# Reshaping a minibinder for an actinomycete calcium-binding protein

The target is a calcium-binding protein from Actinomycetes: MTVSAFLDKKLNRRFRTYDLNGDGFVDKSDFDEVAHRVNEAFGLDATEPRAQMFRERLLEVWRTLAELADGDQDGRISLDEYKSAFADRILADREAFLANYRPLVDAIMDIADTGGDGRIGLEEHIRWYTSTMGISPAEATESFRRLDRDGNGFITRDEAAQAVVEYYFSDDPQAPGNWILGKID

The starting design is a 66-residue minibinder: GNSSGSSAARQAALIKIRARLAYLRELYEAFKKNAPNMSPEQRERIIRELREELRDILRMLRRLRQ

Here is the predicted structure of the unmutated complex.
Amino acid sequence: MTVSAFLDKKLNRRFRTYDLNGDGFVDKSDFDEVAHRVNEAFGLDATEPRAQMFRERLLEVWRTLAELADGDQDGRISLDEYKSAFADRILADREAFLANYRPLVDAIMDIADTGGDGRIGLEEHIRWYTSTMGISPAEATESFRRLDRDGNGFITRDEAAQAVVEYYFSDDPQAPGNWILGKID
Amino acid sequence: GNSSGSSAARQAALIKIRARLAYLRELYEAFKKNAPNMSPEQRERIIRELREELRDILRMLRRLRQ
């Protein structure tokens, strides 16, 4: 698959949100740190079902990435390996991508939807992104505004899943999903 | 500026090891607290997870000493 300049920027941005210590590699430790941050931000006990499900789904993403990208089997993935795995394998099958990623979206929503109505508001969105991805409150606010397609103050589970698909599969610079990790530079 | 080298690489590895230890401690403490109320299946899953995390940390520590 040929990677557009726009998709390349999106993959760089996503990689940087995982690479918490900035060393140019992502490994299981970065995914474990996200799980820890979520537990802290939402006051979850590590053994409660939602916390365990989120961790399980997040590590499934890591395992898939490691299986496809870790060519030298050193337990970590460089930016170049990450981009090659996405371009050549992970994004080759849109339906398979959604099937693998939707359970993670659902697990996120189960935690972040503190109101229990199948959608999240601005405050829940900011808490999630600032606590787990290192995205500033200002960037998280702008992200929410762009992702709230109807302007009704909420993002539903289906809208969240659509945004993820748009992030990776749309070349439209106006697609709301371009904003799931803040502004793409 | 931005410098890199053996010291920076060691520090970066230690950051990740500390994160893994923090999660291991968090999970262990939660397990001790909640184990009496867990199903046998849940207990076994958490114990397996604890073992896997410890094994990973020991592997990381061995790499750091090499």
């Amino acid at each position: 698959m040929t990677v557009s300049a726009f998709l390349d920027k999106k993959l760089n941005r996503r990689f940087r949100t995982y690479d918490l210590n900035g060393d140019g590699f992502v490994d299981k430790s970065d995914f474990d740190e996200v799980a820890h941050r979520v537990n802290e931000a939402f006051g979850l006990d590590a053994t409660e079902p939602r916390a365990q499900m989120f961790r399980e789904r997040l590590l499934e993403v890591w395992r898939t990435l490691a299986e496809l990208a870790d060519g030298d089997q050193d337990g970590r993935i460089s930016l170049d390996e990450y981009k090659s795995a996405f371009a050549d394998r992970i994004l080759a099958d849109r339906e398979a991508f959604l099937a693998n990623y939707r359970p993670l979206v659902d697990a996120i929503m189960d935690i972040a939807d503190t109101g229990g109505d199948g959608r999240i508001g601005l405050e829940e969105h900011i808490r999630w992104y600032t606590s787990t991805m290192g995205i500033s409150p200002a960037e998280a606010t702008e992200s929410f505004r762009r992702l709230d397609r109807d302007g009704n103050g909420f993002i539903t589970r289906d809208e969240a899943a659509q945004a993820v698909v748009e992030y990776y599969f749309s070349d439209d610079p106006q697609a709301p999903g371009n904003w799931i990790l803040g502004k793409i530079d | 500026g931005n410098s890199s080298g053996s010291s920076a690489a060691r520090q970066a590895a230690l950051i990740k090891i500390r994160a893994r230890l923090a999660y291991l401690r968090e999970l262990y403490e939660a397990f001790k607290k909640n184990a009496p109320n867990m199903s046998p299946e849940q207990r076994e899953r958490i114990i397996r997870e604890l073992r896997e995390e410890l094994r990973d940390i020991l592997r990381m520590l061995r790499r750091l000493r090499q």

None of these binders has been made or assayed; all structures and binding effects are predictions.

## The target's Asp45–Thr47 loop and Lys28–Glu33 stretch

The first candidate carries p.Asn34Tyr/p.Ile46Ser. Asn34, on the binder's first helix, hydrogen-bonds to target Asp45 and Thr47, while Ile46, on its second, rests against target Gln52. Predicted affinity falls sharply, and no reliable bound arrangement emerges. Tyrosine may be too large to reproduce the amide's bonds, and serine may be too small to replace isoleucine.

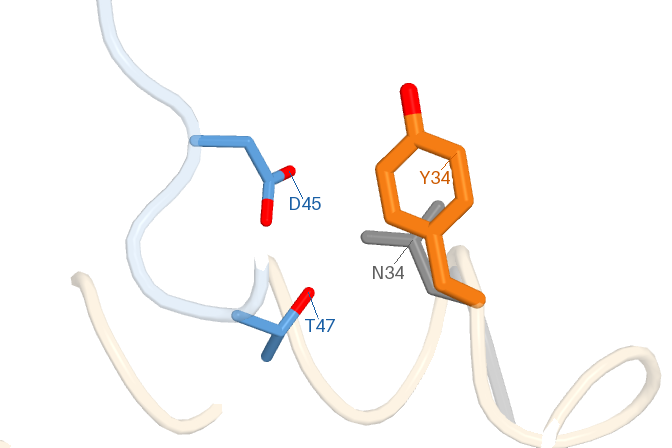
p.Asn34Tyr overlaid on the starting pose near target Asp45 and Thr47, with the old side chain gray, the new one orange and target residues blue. Throughout, dashed lines are the polar contacts of just the one model drawn; the discussion ignores those that don't recur across predictions.

The starting design remains the parent sequence for p.Arg20Met/p.Arg45Glu. Binder Arg20, on the first helix, forms a salt bridge with target Asp32 and a hydrogen bond with Ser29, and lies against the target's positive Lys28. Binder Arg45 only grazes target Gln52. Computed binding goes up, and both substitutions enter the parent sequence. Met20 rests on target Ser29, Glu45 has no lasting contact, and binder Tyr23 now meets target Asp32. Relieving the repulsion from Lys28 may outweigh the lost salt bridge, though neither substitution is tested alone.

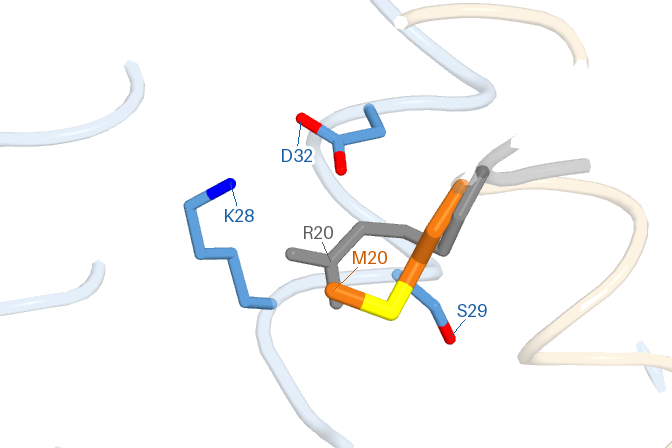
p.Arg20Met beside target Lys28, Ser29 and Asp32.

Next, p.Ala19Gly/p.Lys33Arg alters the first helix, where Ala19 brushes target Glu33 and Lys33 pairs with target Asp45. The combination is predicted to be harmful and is dropped. Both contacts survive, but binder Tyr23 loses its packing against target Asp32. Glycine's flexibility may loosen the helix.

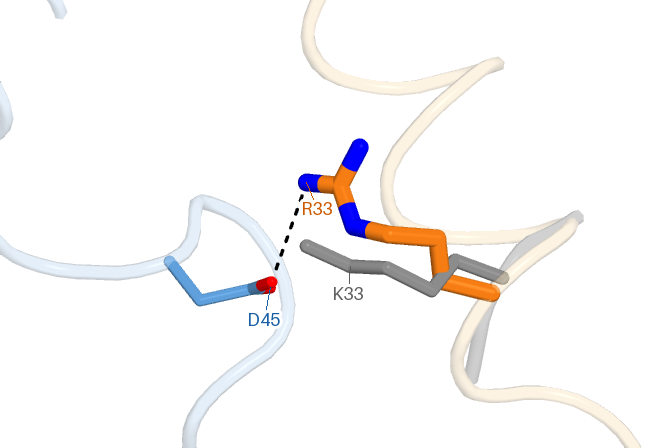
p.Lys33Arg beside target Asp45.

In p.Met20Tyr/p.Leu27Met, the outgoing residues lie against target Ser29 and Ala46, respectively. This candidate badly underperforms in silico and cannot be placed on the target with confidence. A rigid ring may not fit where flexible methionine does, although losing Leu27 could also matter.

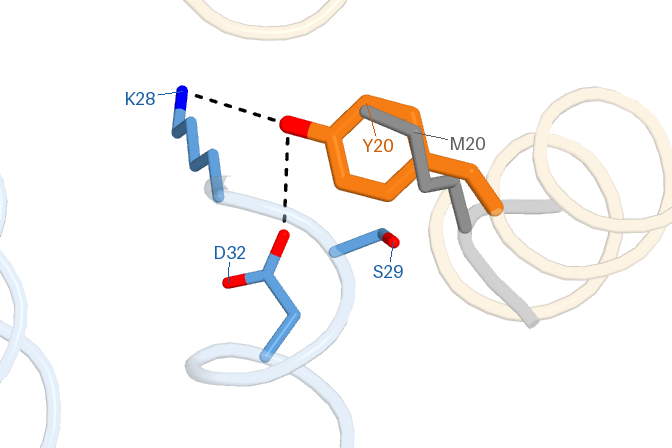
p.Met20Tyr with target Lys28, Ser29 and Asp32.

## The acidic loop around target Asp23

Binder Lys16 forms salt bridges with target Asp23, Asp27 and Asp30 and hydrogen-bonds to the target backbone at Phe25. The candidate p.Lys16Thr/p.Lys33Arg replaces it along with the lysine facing target Asp45. Computed binding goes down steeply, leaving no dependable model of the complex. Since Arg33 keeps its salt bridge in the earlier candidate, suspicion falls on threonine, which is short and branches close to the backbone.

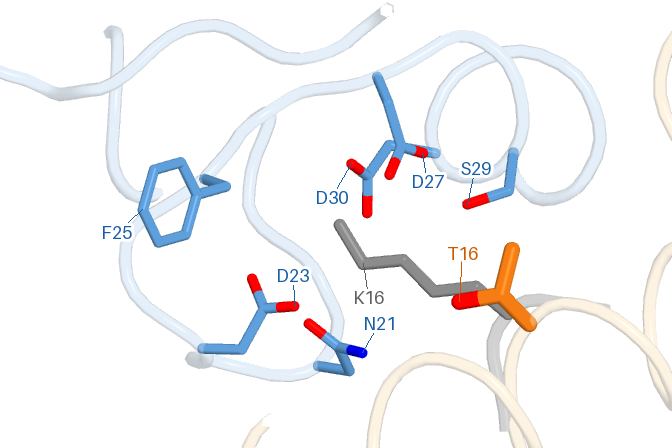
p.Lys16Thr overlaid on the parent's pose near target Asp23, Phe25, Asp27 and Asp30.

With p.Ile15Phe/p.Glu49Asp, both helices change. Binder Ile15 leans on target Asn21, while Glu49 hydrogen-bonds to target Gln52 and pairs with target Arg55. Predicted affinity falls. Phe15 still meets Asn21, but Asp49 hardly reaches Arg55, and binder Glu45 now sits near the like charge of target Glu56. Aspartate keeps the charge but probably lacks the necessary length.

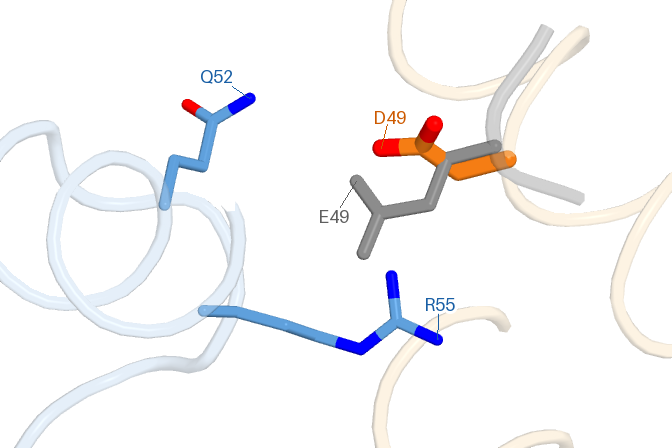
p.Glu49Asp beside target Gln52 and Arg55.

## Target Lys28, Arg55 and the Thr47 loop

The substitutions p.Ala30Pro/p.Asp56Glu replace a first-helix alanine that skims target Asp45, Ala46 and Thr47, and a second-helix aspartate paired with target Lys28. They are predicted to diminish binding greatly, and the binder's position becomes uncertain. Proline, which lacks the backbone NH that helices rely on, is the likelier cause, but the longer acid is not cleared.

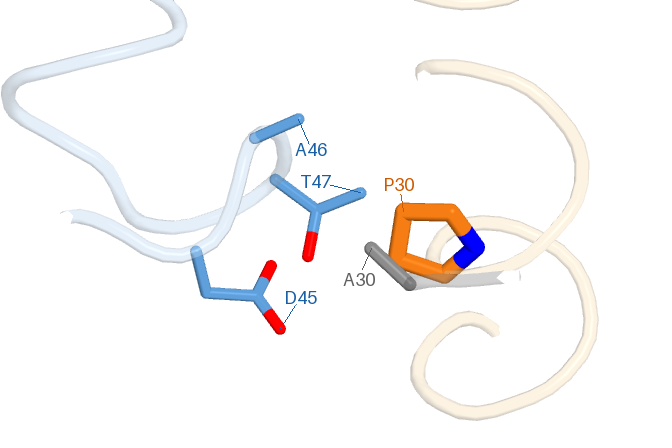
p.Ala30Pro beside target Asp45, Ala46 and Thr47.

In p.Tyr23Asp/p.Ile57Val, the first-helix tyrosine being replaced lies against target Asp32 and Arg55 and hydrogen-bonds to the latter. Binder Ile57 has no regular partner on the target. Predicted affinity falls a long way, with no convincing docked structure. Aspartate presumably gives up the ring's packing while bringing negative charge toward target Asp32.

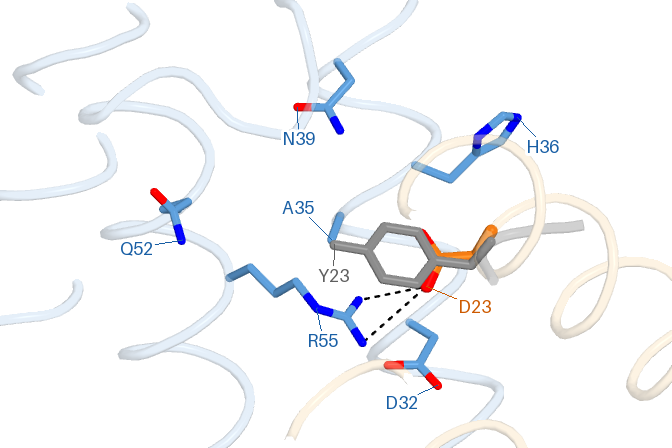
p.Tyr23Asp among target Asp32, His36, Gln52 and Arg55.

The next candidate is p.Ile15Pro/p.Met38Tyr. Binder Ile15 touches target Asn21, and Met38, in the loop between the binder's helices, touches target Thr47. The pair is predicted to be very harmful, and the model settles on no clear binding mode. Proline may disrupt the first helix, or tyrosine may crowd the target loop.

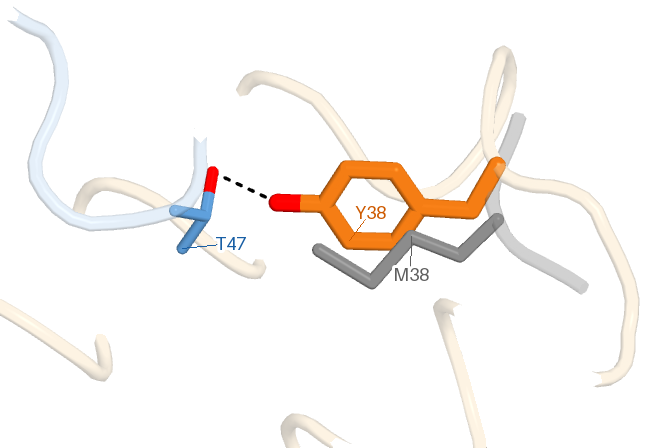
p.Met38Tyr beside target Thr47.

On the second helix, p.Ile46Val/p.Glu49Arg replaces an isoleucine nestled against target Thr47 and Gln52 and the glutamate that engages target Gln52 and Arg55. Computed binding goes down heavily, without a trustworthy complex to inspect. Charge reversal probably turns attraction to Arg55 into repulsion, and valine offers less packing surface.

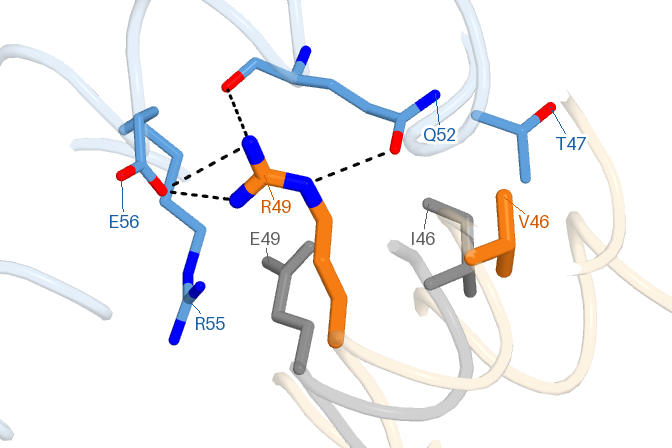
p.Ile46Val/p.Glu49Arg with target Thr47, Gln52, Arg55 and Glu56.

Binder Glu53, also on the second helix, bridges target Lys28 and Arg55 while lying near the target's negative Asp32. The candidate p.Ala30Tyr/p.Glu53Asp changes it together with the alanine skimming the target's Thr47 loop. It underperforms by a wide margin in silico and has no well-defined placement. There may be too little room for tyrosine, too great a span for aspartate, or both.

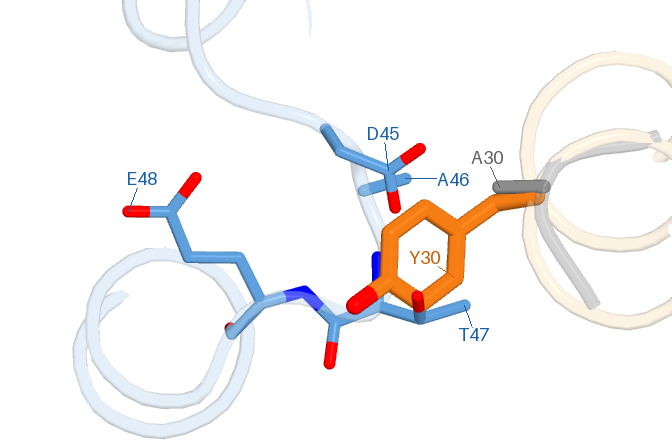
p.Ala30Tyr overlaid on the parent's pose near target Asp45, Ala46, Thr47 and Glu48.

In p.Glu49Asp/p.Met60Pro, the glutamate paired with target Arg55 changes alongside a second-helix methionine that grazes target Asp27. Predicted affinity falls steeply, and no credible complex results. The earlier Asp49 candidate still docks, so the extra damage plausibly comes from proline distorting the helix.

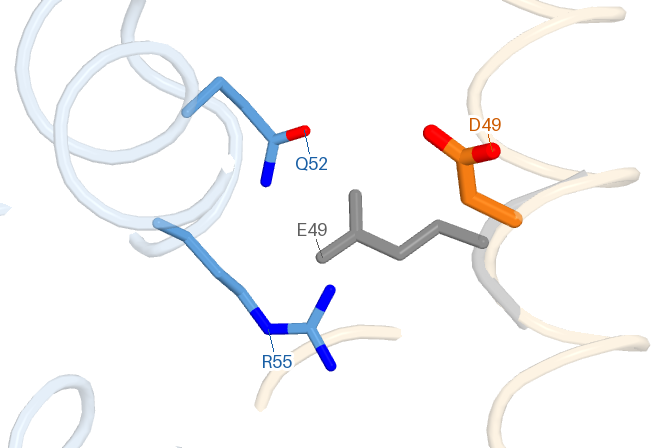
p.Glu49Asp overlaid on the parent's pose near target Gln52 and Arg55.

## The target surface from Asn21 to Ser29

The candidate p.Lys16Gln/p.Leu27Ile replaces the lysine reaching target Asp23, Asp27 and Asp30, and the leucine against target Ala46. It is predicted to diminish binding severely, and its orientation is unresolved. Glutamine cannot form salt bridges and isoleucine may pack differently, but their effects cannot be separated.

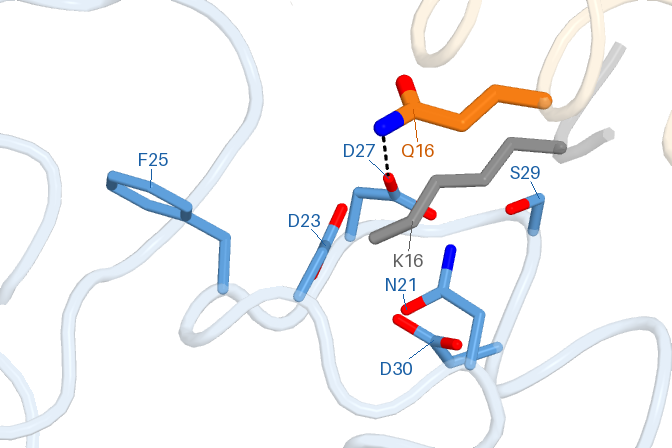
p.Lys16Gln among target Asn21, Asp23, Asp27, Ser29 and Asp30.

The parent sequence, still carrying only p.Arg20Met/p.Arg45Glu, next receives p.Lys16Asn/p.Ala22Ser. This changes the same aspartate-facing lysine and a first-helix alanine with no persistent target contact. Predicted affinity rises, and both substitutions are kept. Asn16 hydrogen-bonds to target Asn21, Asp27 and Ser29, while Ser22 finds no stable partner. The compact amide seems to match this loop well enough to make a positive charge unnecessary, though an indirect contribution from Ser22 remains possible.

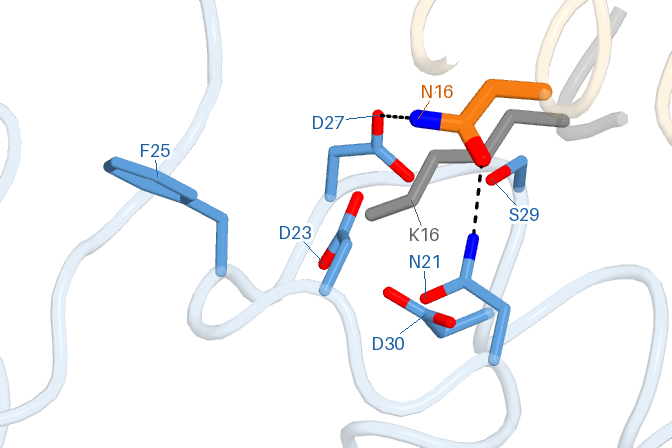
p.Lys16Asn among target Asn21, Asp23, Asp27, Ser29 and Asp30.

From this parent, p.Asn16Lys/p.Glu53Leu exchanges that hydrogen-bonding asparagine and the glutamate between target Lys28 and Arg55. Computed binding goes down. Lys16 regains salt bridges to target Asp27 and Asp30, but Leu53 makes only glancing contacts. Elsewhere, binder Ala12 and Ile15 engage target Asn21 and binder Tyr23 meets target His36, while binder Arg63 leaves target Asp74. The gains apparently do not repay the loss of Asn16's hydrogen bonds and Glu53's salt bridges.

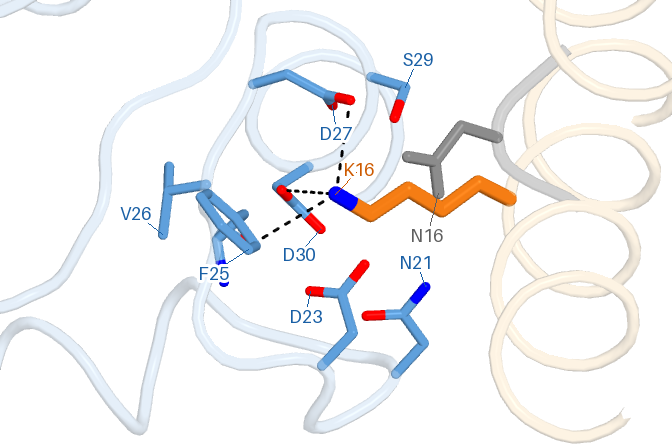
p.Asn16Lys with target Asn21, Phe25, Asp27, Ser29 and Asp30.

The same residues, with the same partners, change in p.Asn16Asp/p.Glu53Gln. This combination is predicted to be strongly harmful. Asp16 keeps a hydrogen bond to target Ser29 but sits close to the negative target Asp27. Gln53 hydrogen-bonds to target Lys28, Asp32 and Arg55. Because both side chains largely keep their shapes, charge is the likely explanation: repulsion appears at one site and salt bridges vanish at the other.

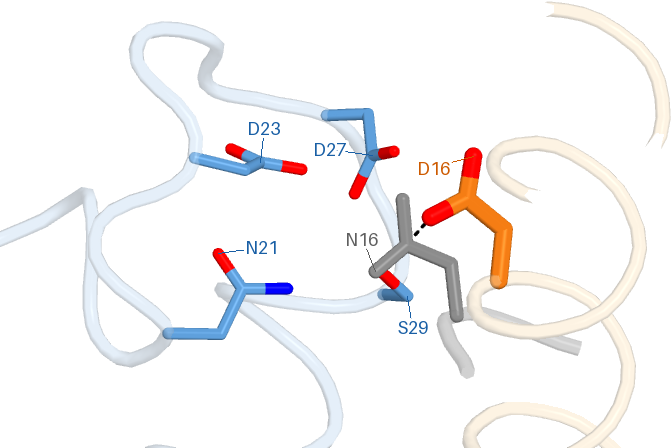
p.Asn16Asp beside target Asn21, Asp23, Asp27 and Ser29.

The candidate p.Ile15Glu/p.Ala19Ile alters first-helix residues that, in the current parent, only brush target Asn21 and Ser29, respectively. It is predicted to boost binding and becomes the parent sequence. Ile19 settles against target Ser29, Glu15 holds no steady contact, and binder Ala30 loses its packing against target Thr47. Isoleucine may fill space that alanine leaves open, which would fit the earlier glycine result, but Glu15 could share the credit.

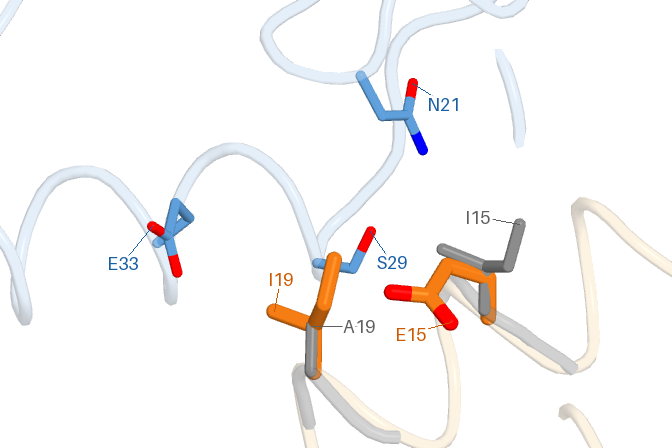
p.Ile15Glu/p.Ala19Ile with target Asn21, Ser29 and Glu33.

Binder Asn16 now hydrogen-bonds to target Asn21, Asp23, Asp27 and Ser29, and binder Glu53 still bridges target Lys28 and Arg55. Both are replaced in p.Asn16Thr/p.Glu53Leu. Predicted affinity falls drastically, with no reliable fit to the target, so the parent stays. Leu53 still allows docking when paired with Lys16, which suggests that threonine suits the loop poorly.

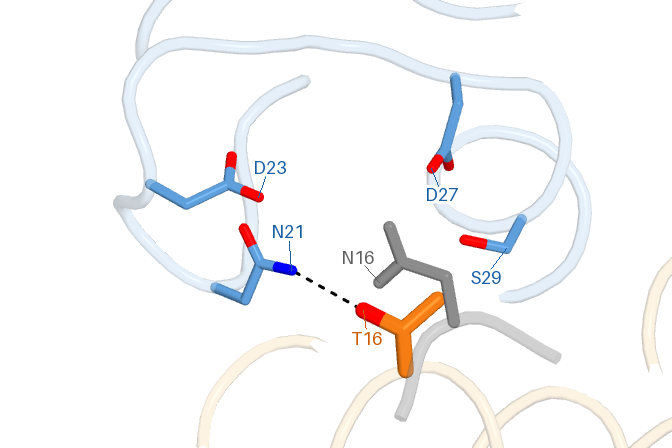
p.Asn16Thr beside target Asn21, Asp23, Asp27 and Ser29.

## The whole interface

The best design carries p.Ile15Glu/p.Lys16Asn/p.Ala19Ile/p.Arg20Met/p.Ala22Ser/p.Arg45Glu. It far outperforms the starting design in silico, and its interface is modelled with confidence.

Its sequence is: GNSSGSSAARQAALENIRIMLSYLRELYEAFKKNAPNMSPEQREEIIRELREELRDILRMLRRLRQ

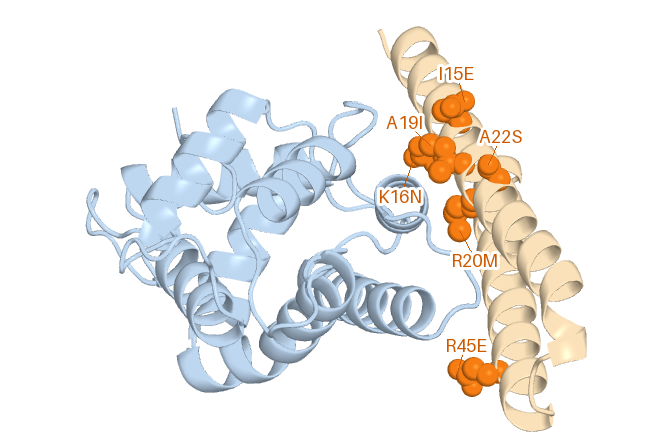
The final complex, with the target pale blue, the binder pale orange and side chains that differ from the start as orange spheres.

Because substitutions come in pairs, preferences at single positions are inferences. On the binder's first helix, the predictions favor a compact, neutral amide, Asn16, to hydrogen-bond with the target's acidic loop. They also favor medium-sized nonpolar side chains, Ile19 and Met20, over target Ser29, and the aromatic Tyr23 against target Asp32 and Arg55. Binder Glu26, never varied, hydrogen-bonds to target His36 and Asn39, while binder Leu27, Asn34, Met38 and Ile46 hold the target's Asp45–Thr47 loop through packing and hydrogen bonds.

On the second helix, the predictions favor acids with enough reach: Glu49 for target Arg55, Glu53 between target Lys28 and Arg55, and Asp56 for target Lys28.

They disfavor designs with proline in either helix, glycine at binder position 19, or tyrosine at 20, 30, 34 or 38. The same goes for threonine, glutamine or aspartate at 16, aspartate at 23, and any shortening or loss of the acids at 49 and 53.